Client: This site on a bacterial Tachylectin 2 domain-containing protein mixes exposed aromatic rings with acidic and basic side chains. How can a nanobody cover the rings while satisfying the charges?

The target is: MSWDVHFINGYSRRVQVAIAFKENGCSQYGRPWGTRGWWVINPGGEVYVLDTNNRYFYYYAEATDGSRLWASPEGPFVPVLQAAFDSCIDIGSTAARNVGMRQRDLEVNNRWRLV

The starting nanobody is: QVQLVESGGGLAKPGGSLRLSCVATGTLSNIYYMGWYRQAPGKDRELVAEIYRSGYTDYADSVKGRFTISRDDAKNAVYLQMSDLKSEDTAVYYCNIVELLSRYVLGDPDDYWGQGTRVTVSS

Folding the sequences together gives this model.
């Protein structure tokens, strides 16, 4: 089974989204998890972010004006860059900051609304 | 080994209240997340409310101000207080408990689901 994963911006401000996802090619650097960002979504917009056959993925989102954060206070903590990126969890970067990502179960739904 | 048992569902009238409970049997450690989902006939399962270990909560727009999630880690339990019930709240409600190995290790979680408890809101 595979899922096409979407985010819908149900918030009143522009949002940007980063994800962590299962990626077997990343195992050459350590854990088989990729990182990717950013998708910018205007209010009411919808974006496709991922095609995966893994049941679970992780995301982090923030309003670009700083008004709201969609994060996990419990982690797992994932490096993200200010600029757009497409990387692996275990590729190091001194420019990265760590954010707590929310786990989502794609057997529940493949479209996730930010509110 | 770990089993989640929901209770508290049933028939309610519009404007009424119900309290759902979900209790885990077995050993749980590193509980990251507890949540309530619902599925109405012919619809996808949707997240209703979630609570993290820190006590941080989030809710679907359709239930904000009407539903309250809470947890009791000593009992391995999660609750959903449902008030001002509407016919649109009719669904099977499922509890979900997620364990992660570590806050610093990205991976697939240990994920537990209940079998569901039915809530029917009708006059």
């Amino acid at each position: 089974m595979s899922w096409d994963v979407h985010f819908i911006n149900g918030y009143s401000r522009r949002v940007q989204v980063a994800i962590a996802f299962k990626e077997n090619g990343c195992s050459q650097y350590g854990r088989p998890w990729g990182t990717r960002g950013w998708w910018v979504i205007n209010p009411g917009g919808e974006v496709y972010v991922l095609d995966t056959n893994n049941r679970y993925f992780y995301y982090y989102a923030e309003a670009t004006d700083g008004s709201r954060l969609w994060a996990s206070p419990e982690g797992p903590f994932v490096p993200v860059l200010q600029a757009a990126f497409d990387s692996c969890i275990d590729i190091g970067s001194t420019a990265a900051r760590n954010v707590g990502m929310r786990q989502r179960d794609l057997e529940v739904n493949n479209r996730w609304r930010l509110v | 080994q770990v089993q989640l048992v929901e209770s508290g569902g049933g028939l309610a009238k519009p404007g009424g209240s119900l309290r759902l409970s979900c209790v885990a049997t077995g050993t749980l450690s590193n509980i990251y997340y507890m949540g309530w989902y619902r599925q109405a006939p012919g619809k996808d399962r949707e997240l209703v409310a979630e609570i993290y270990r820190s006590g941080y909560t989030d809710y679907a727009d359709s239930v904000k101000g009407r539903f309250t999630i809470s947890r009791d880690d000593a009992k391995n339990a999660v609750y959903l207080q449902m008030s001002d019930l509407k016919s649109e709240d009719t669904a099977v409600y499922y509890c979900n408990i997620v364990e992660l190995l570590s806050r610093y290790v990205l991976g697939d979680p240990d994920d537990y689901w209940g079998q569901g408890t039915r809530v029917t809101v009708s006059s």

Consultant: We can compare each variant with the reference, the best design so far. Structures and outcomes alike are computed, and none has been confirmed by experiment. Numbering is sequential along each chain rather than following an antibody scheme.

Client: What does D to F at position 108, in CDR3, do?

Consultant: It ranks far lower. The binder's D108 hydrogen-bonds to target N54 and rests against target Y56. With phenylalanine, the model finds no reliable placement for the nanobody. A bulky ring that cannot make that bond probably suits this polar spot poorly.

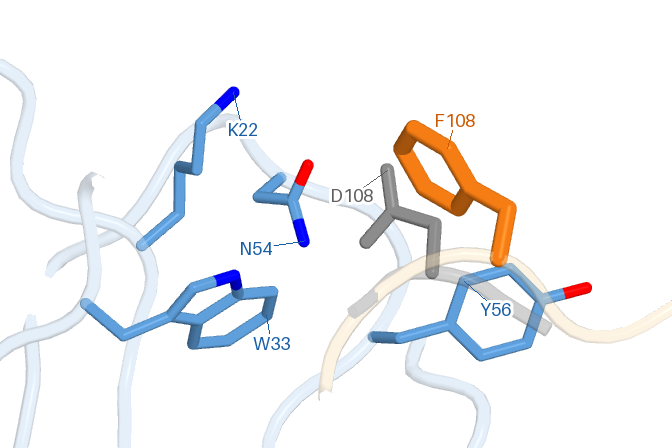
D to F at position 108 near target K22, W33, N54 and Y56, with the old side chain gray, the new one orange and target residues blue. Here and below, any dashes link polar atoms that lie close in one sampled model; a bond that most other predictions lack is treated as absent in the text.

Client: And Y to F at position 56, in the binder's CDR2?

Consultant: This variant ranks higher and becomes the reference. The tyrosine hydrogen-bonds to target R102, whereas phenylalanine lies against target P73. The gain comes even though binder R103 loses a salt bridge to target E74, so a nonpolar ring on proline may be worth more here than the hydroxyl's bond.

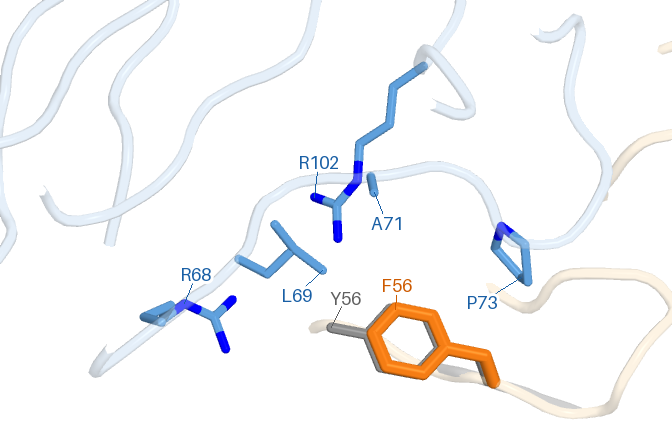
Y to F at position 56, with target R68, P73 and R102.

Client: Suppose we combine I to V at position 31 and Y to Q at position 32, in CDR1, with L to P at position 101, in CDR3?

Consultant: It ranks about level, so the reference stays. Binder positions 31 and 101 have no persistent target contact before or after. Glutamine keeps the tyrosine's hydrogen bonds to target S72 and the backbone of G75 and M101, but loses the ring's packing and the bond to Q103. Binder R53 gains a backbone bond to target E74. The separate effects are unresolved.

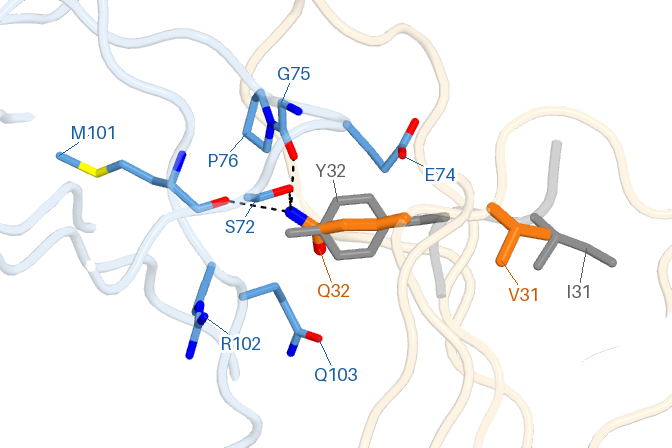
Y to Q at position 32 and I to V at position 31, with target S72, G75, M101 and Q103.

Client: What about Y to F at position 52, in CDR2?

Consultant: Predicted affinity decreases sharply. Binder Y52 lies across target S72, P73 and E74, while phenylalanine sits against target R102 instead. The hydroxyl has no evident hydrogen bond to the target, so its role is unclear, though it may help orient the ring along that loop.

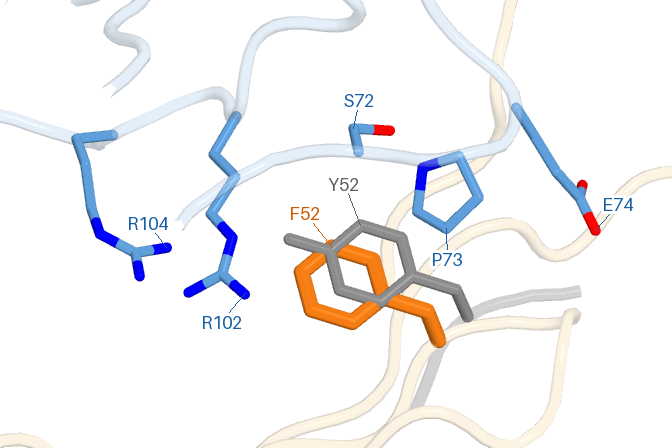
Y to F at position 52, with target S72, P73, E74 and R102.

Client: How about D to K at position 58, in CDR2, with D to L at position 108 and P to I at position 109?

Consultant: That is a much poorer predicted binder. Binder D58 forms salt bridges with target R68 and R102, D108 meets target N54 and Y56, and P109 packs against target Y56 and Q103. None of the replacements holds a lasting contact, and binder R103 leaves target F77. Lysine beside arginines plausibly brings repulsion, but any of the substitutions could contribute.

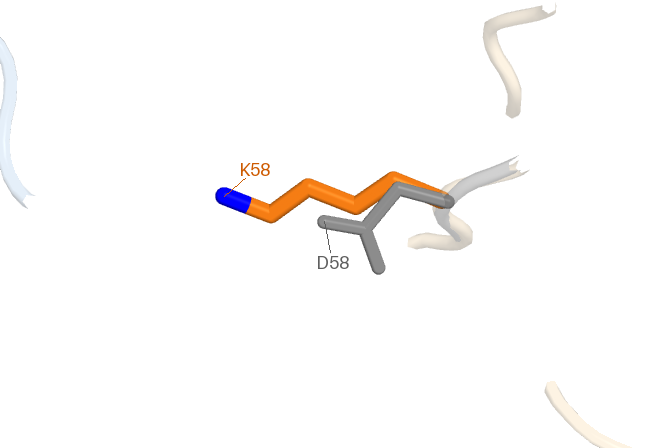
D to K at position 58, with the old binder laid onto the new pose and no target residue close enough to draw.

Client: What if we change only P to W at position 109?

Consultant: It scores far below the reference. The proline's compact fit against target Y56 and Q103 gives way to a complex the model cannot place with confidence. Tryptophan may be too large, or CDR3 may need proline's rigidity.

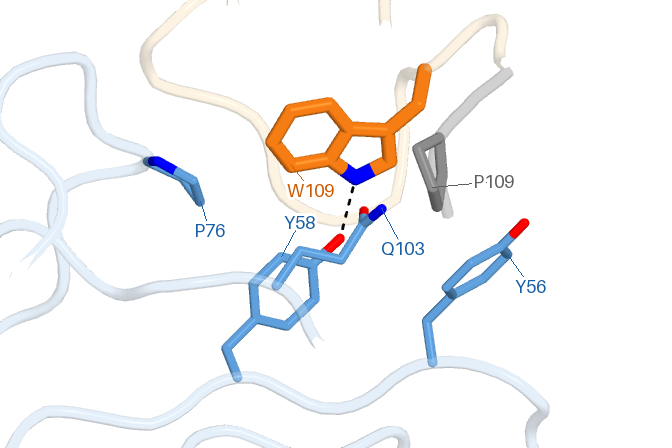
P to W at position 109, with target Y56, Y58, P76 and Q103.

Client: And Y to R at position 32?

Consultant: The variant ranks lower. Binder Y32 hydrogen-bonds to target S72 and the backbone of G75, M101 and Q103, whereas arginine only grazes target E74, G75 and P76. Since glutamine keeps much of that network in the earlier, level variant, well-placed neutral hydrogen bonds seem to matter more than a positive charge near E74.

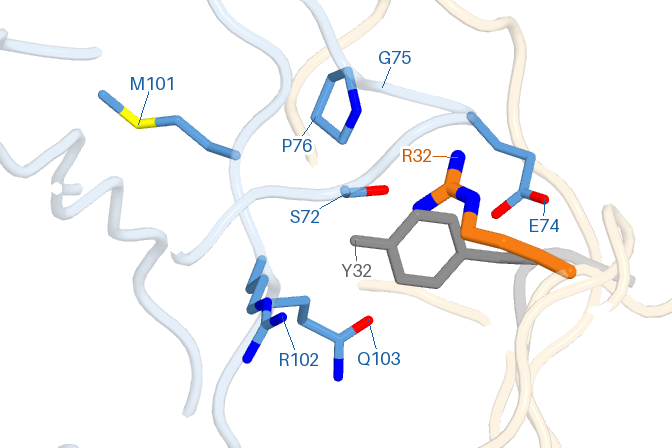
Y to R at position 32, with target S72, E74, G75 and P76.

Client: What happens with D to Y at position 111, in CDR3?

Consultant: Predicted affinity decreases steeply. Binder D111 forms a salt bridge with target R55 and both hydrogen-bonds to and packs against target Y56, although it sits near the like-charged target D105. Tyrosine merely leans on Y56 and D105. Relieving the repulsion apparently cannot repay the lost polar bonds.

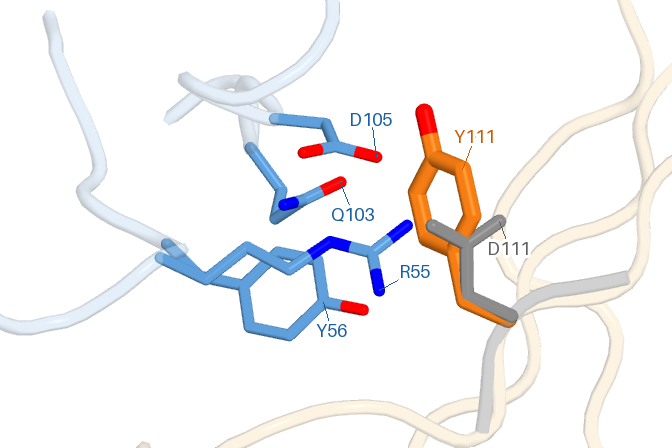
D to Y at position 111, with target R55, Y56 and D105.

Client: And D to P at position 111?

Consultant: This too ranks far lower. Proline still touches target Y56 but makes neither the hydrogen bond nor the bridge to R55, and a new salt bridge from binder D108 to target K22 does not compensate. With a small and a large replacement both falling, the missing carboxylate is the likeliest cause.

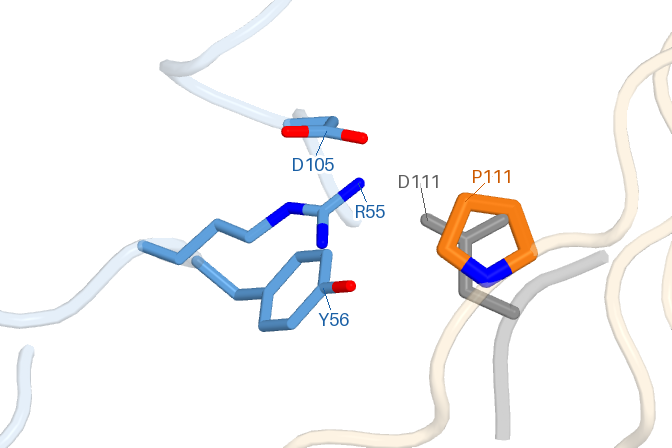
D to P at position 111, with target R55, Y56 and D105.

Client: Consider S to Y at position 54, in CDR2, with P to V at position 109 and D to F at position 111.

Consultant: It is a poorer predicted binder. Binder Y54 keeps serine's backbone bond to target E74 but trades the side-chain bond for packing. V109 retains target Y56 and loses Q103. F111 rests against target R55, Y56 and D105 without aspartate's polar bonds. CDR2 gains backbone bonds to E74, which might explain why the drop is milder than with the single substitutions at 111.

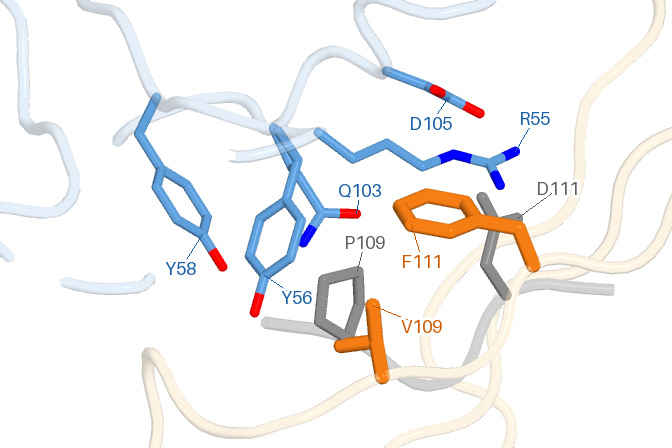
D to F at position 111 and P to V at position 109, with target R55, Y56, Q103 and D105.

Client: How does D to S at position 58 fare?

Consultant: It scores below the reference. The aspartate's salt bridges to target R68 and R102 disappear, and serine only brushes R102. This basic patch seems to want a negative charge, beyond simple polarity.

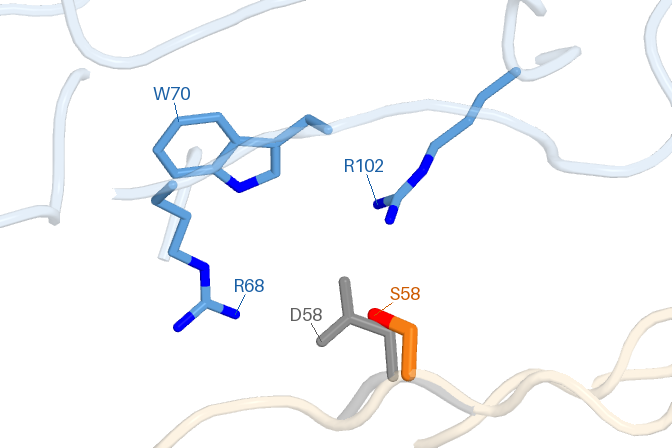
D to S at position 58, with target R68, W70 and R102.

Client: What about Y to T at position 33, in CDR1?

Consultant: Predicted affinity increases, and this is the new reference. Binder Y33 hardly reaches target R104, and threonine has no regular target contact. Salt bridges from binder E50 to target R102 and from binder R53 to target E74 are even lost, so the contacts do not explain the gain.

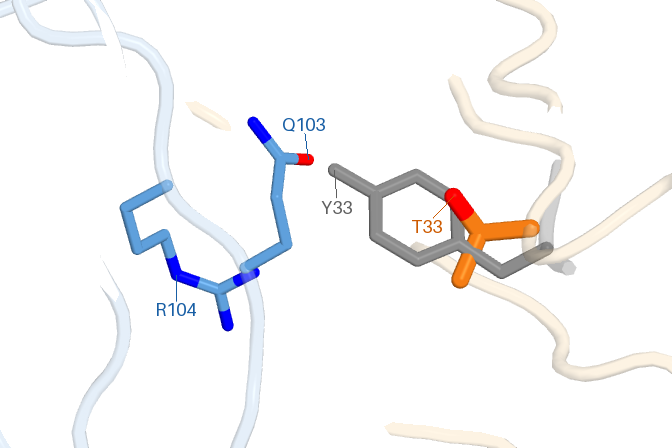
Y to T at position 33, with target Q103 and R104.

Client: With T33 in place, what does D to P at position 111 do?

Consultant: It again ranks far lower. The aspartate's bonds to target R55 and Y56 vanish, and proline scarcely meets either residue. Binder P109 gains a backbone bond to target Y56, but the preference for aspartate holds in this background too.

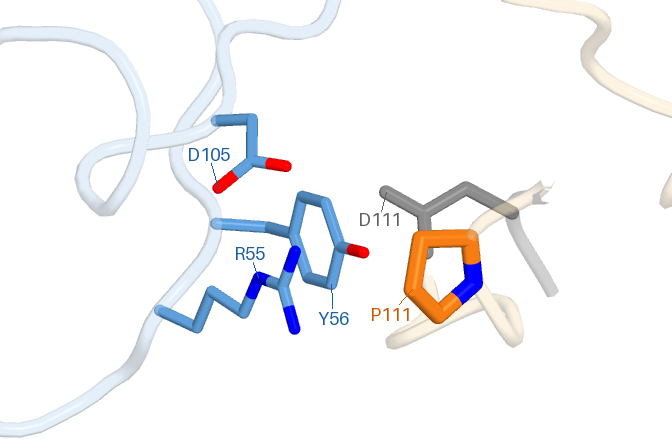
D to P at position 111 in the T33 background, with target R55, Y56 and D105.

Client: Take N to S at position 30, in CDR1, with F to Y at position 56 and R to P at position 103, in CDR3.

Consultant: It scores far below the reference and yields no dependable pose. In the reference, binder N30 has no stable contact, F56 lies on target P73, and R103 bridges to target E74 while packing on target F77 and pairing with its backbone. Proline lacks an amide hydrogen and could disrupt that pairing. Restoring Y56 also undoes an earlier gain, so the cause is not isolated.

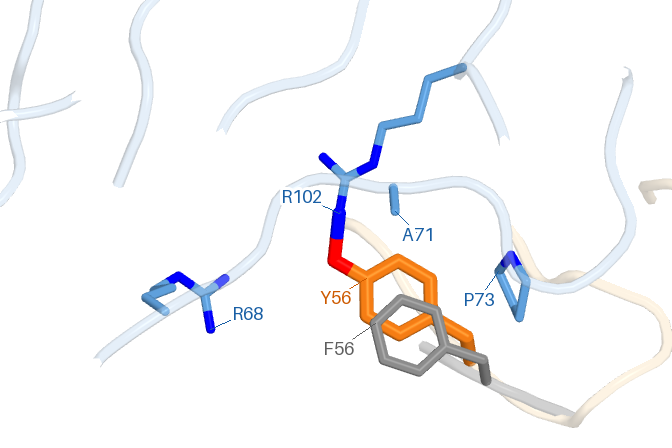
F to Y at position 56, with target R68, P73 and R102.

Client: And within CDR3, L to P at position 101, R to G at position 103 and G to V at position 107?

Consultant: This is a better predicted binder and takes over as the reference. Binder G103 gives up arginine's salt bridge and packing but pairs backbone to backbone with both target E74 and F77. V107 keeps glycine's backbone bond to target Y58, and position 101 remains without steady contact. Binder R53 and S102 gain contacts with target E74, and binder Y104 with target N98, while L106 loses target A20 and V78. The loop may settle better, though no single substitution can take the credit.

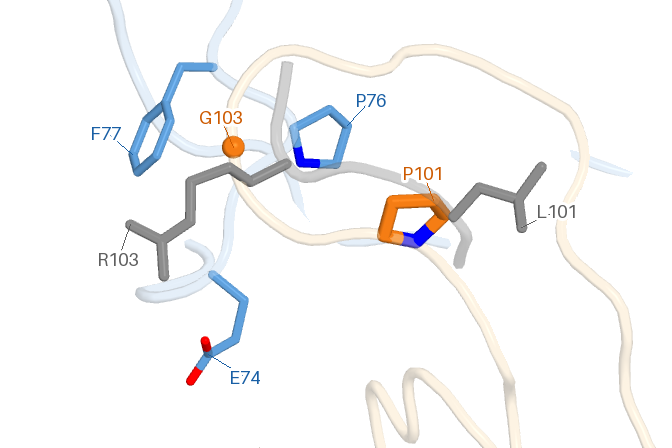
R to G at position 103 and L to P at position 101, with target E74, P76 and F77.

Client: What does L to G at position 106, also in CDR3, do?

Consultant: Predicted affinity decreases greatly. Binder L106 nestles among target W33, Y58, P76 and I89, while glycine keeps only the backbone bond to W33. Binder G103 also loses its pairing with target F77, suggesting that leucine both fills a hydrophobic hollow and steadies the loop.

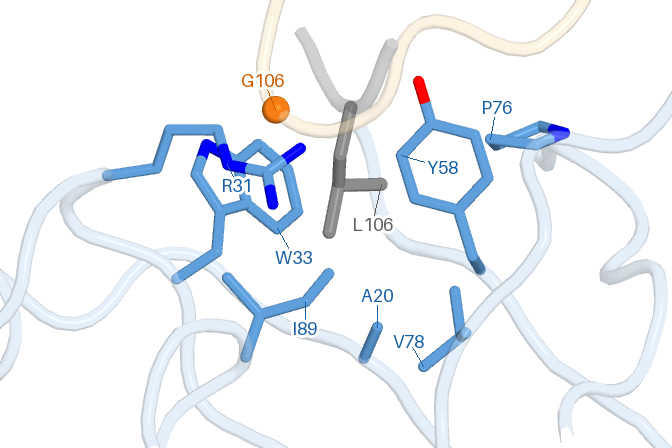
L to G at position 106, with target W33, Y58, P76 and I89.

Client: Which design comes out best overall?

Consultant: The one carrying T33, F56, P101, G103 and V107. It ranks far higher than the start, and its interface is predicted with confidence.

Its sequence is: QVQLVESGGGLAKPGGSLRLSCVATGTLSNIYTMGWYRQAPGKDRELVAEIYRSGFTDYADSVKGRFTISRDDAKNAVYLQMSDLKSEDTAVYYCNIVELPSGYVLVDPDDYWGQGTRVTVSS

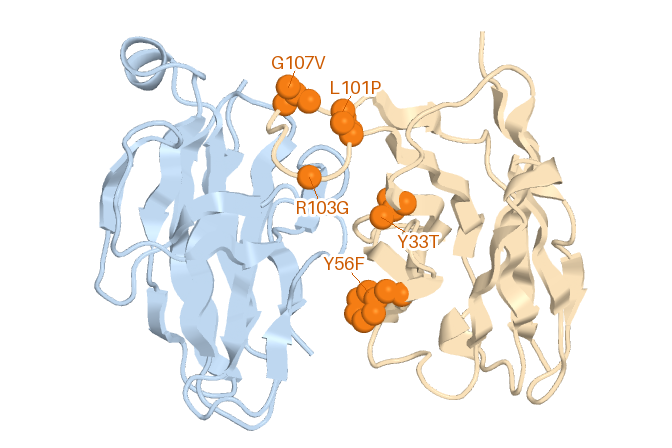
The final complex, with the target pale blue, the binder pale orange and side chains that differ from the start as orange spheres.

Client: So what does this target want from a binder?

Consultant: The predictions favor aspartates at binder positions 58, 108 and 111, facing target R102, K22 and N54, and R55 and Y56, respectively. They favor leucine at 106 in the hollow by target W33, and compact proline at 109 against target Y56. Along the target loop from S72 to F77, they prefer a neutral hydrogen-bonding residue at binder position 32, tyrosine at 52, phenylalanine at 56 and a backbone free to pair at 103. Threonine beats tyrosine at 33 for unclear reasons. They argue against neutralizing those aspartates, putting arginine at 32, removing the hydroxyl at 52, placing a bulky ring at 109 or stripping the side chain from 106.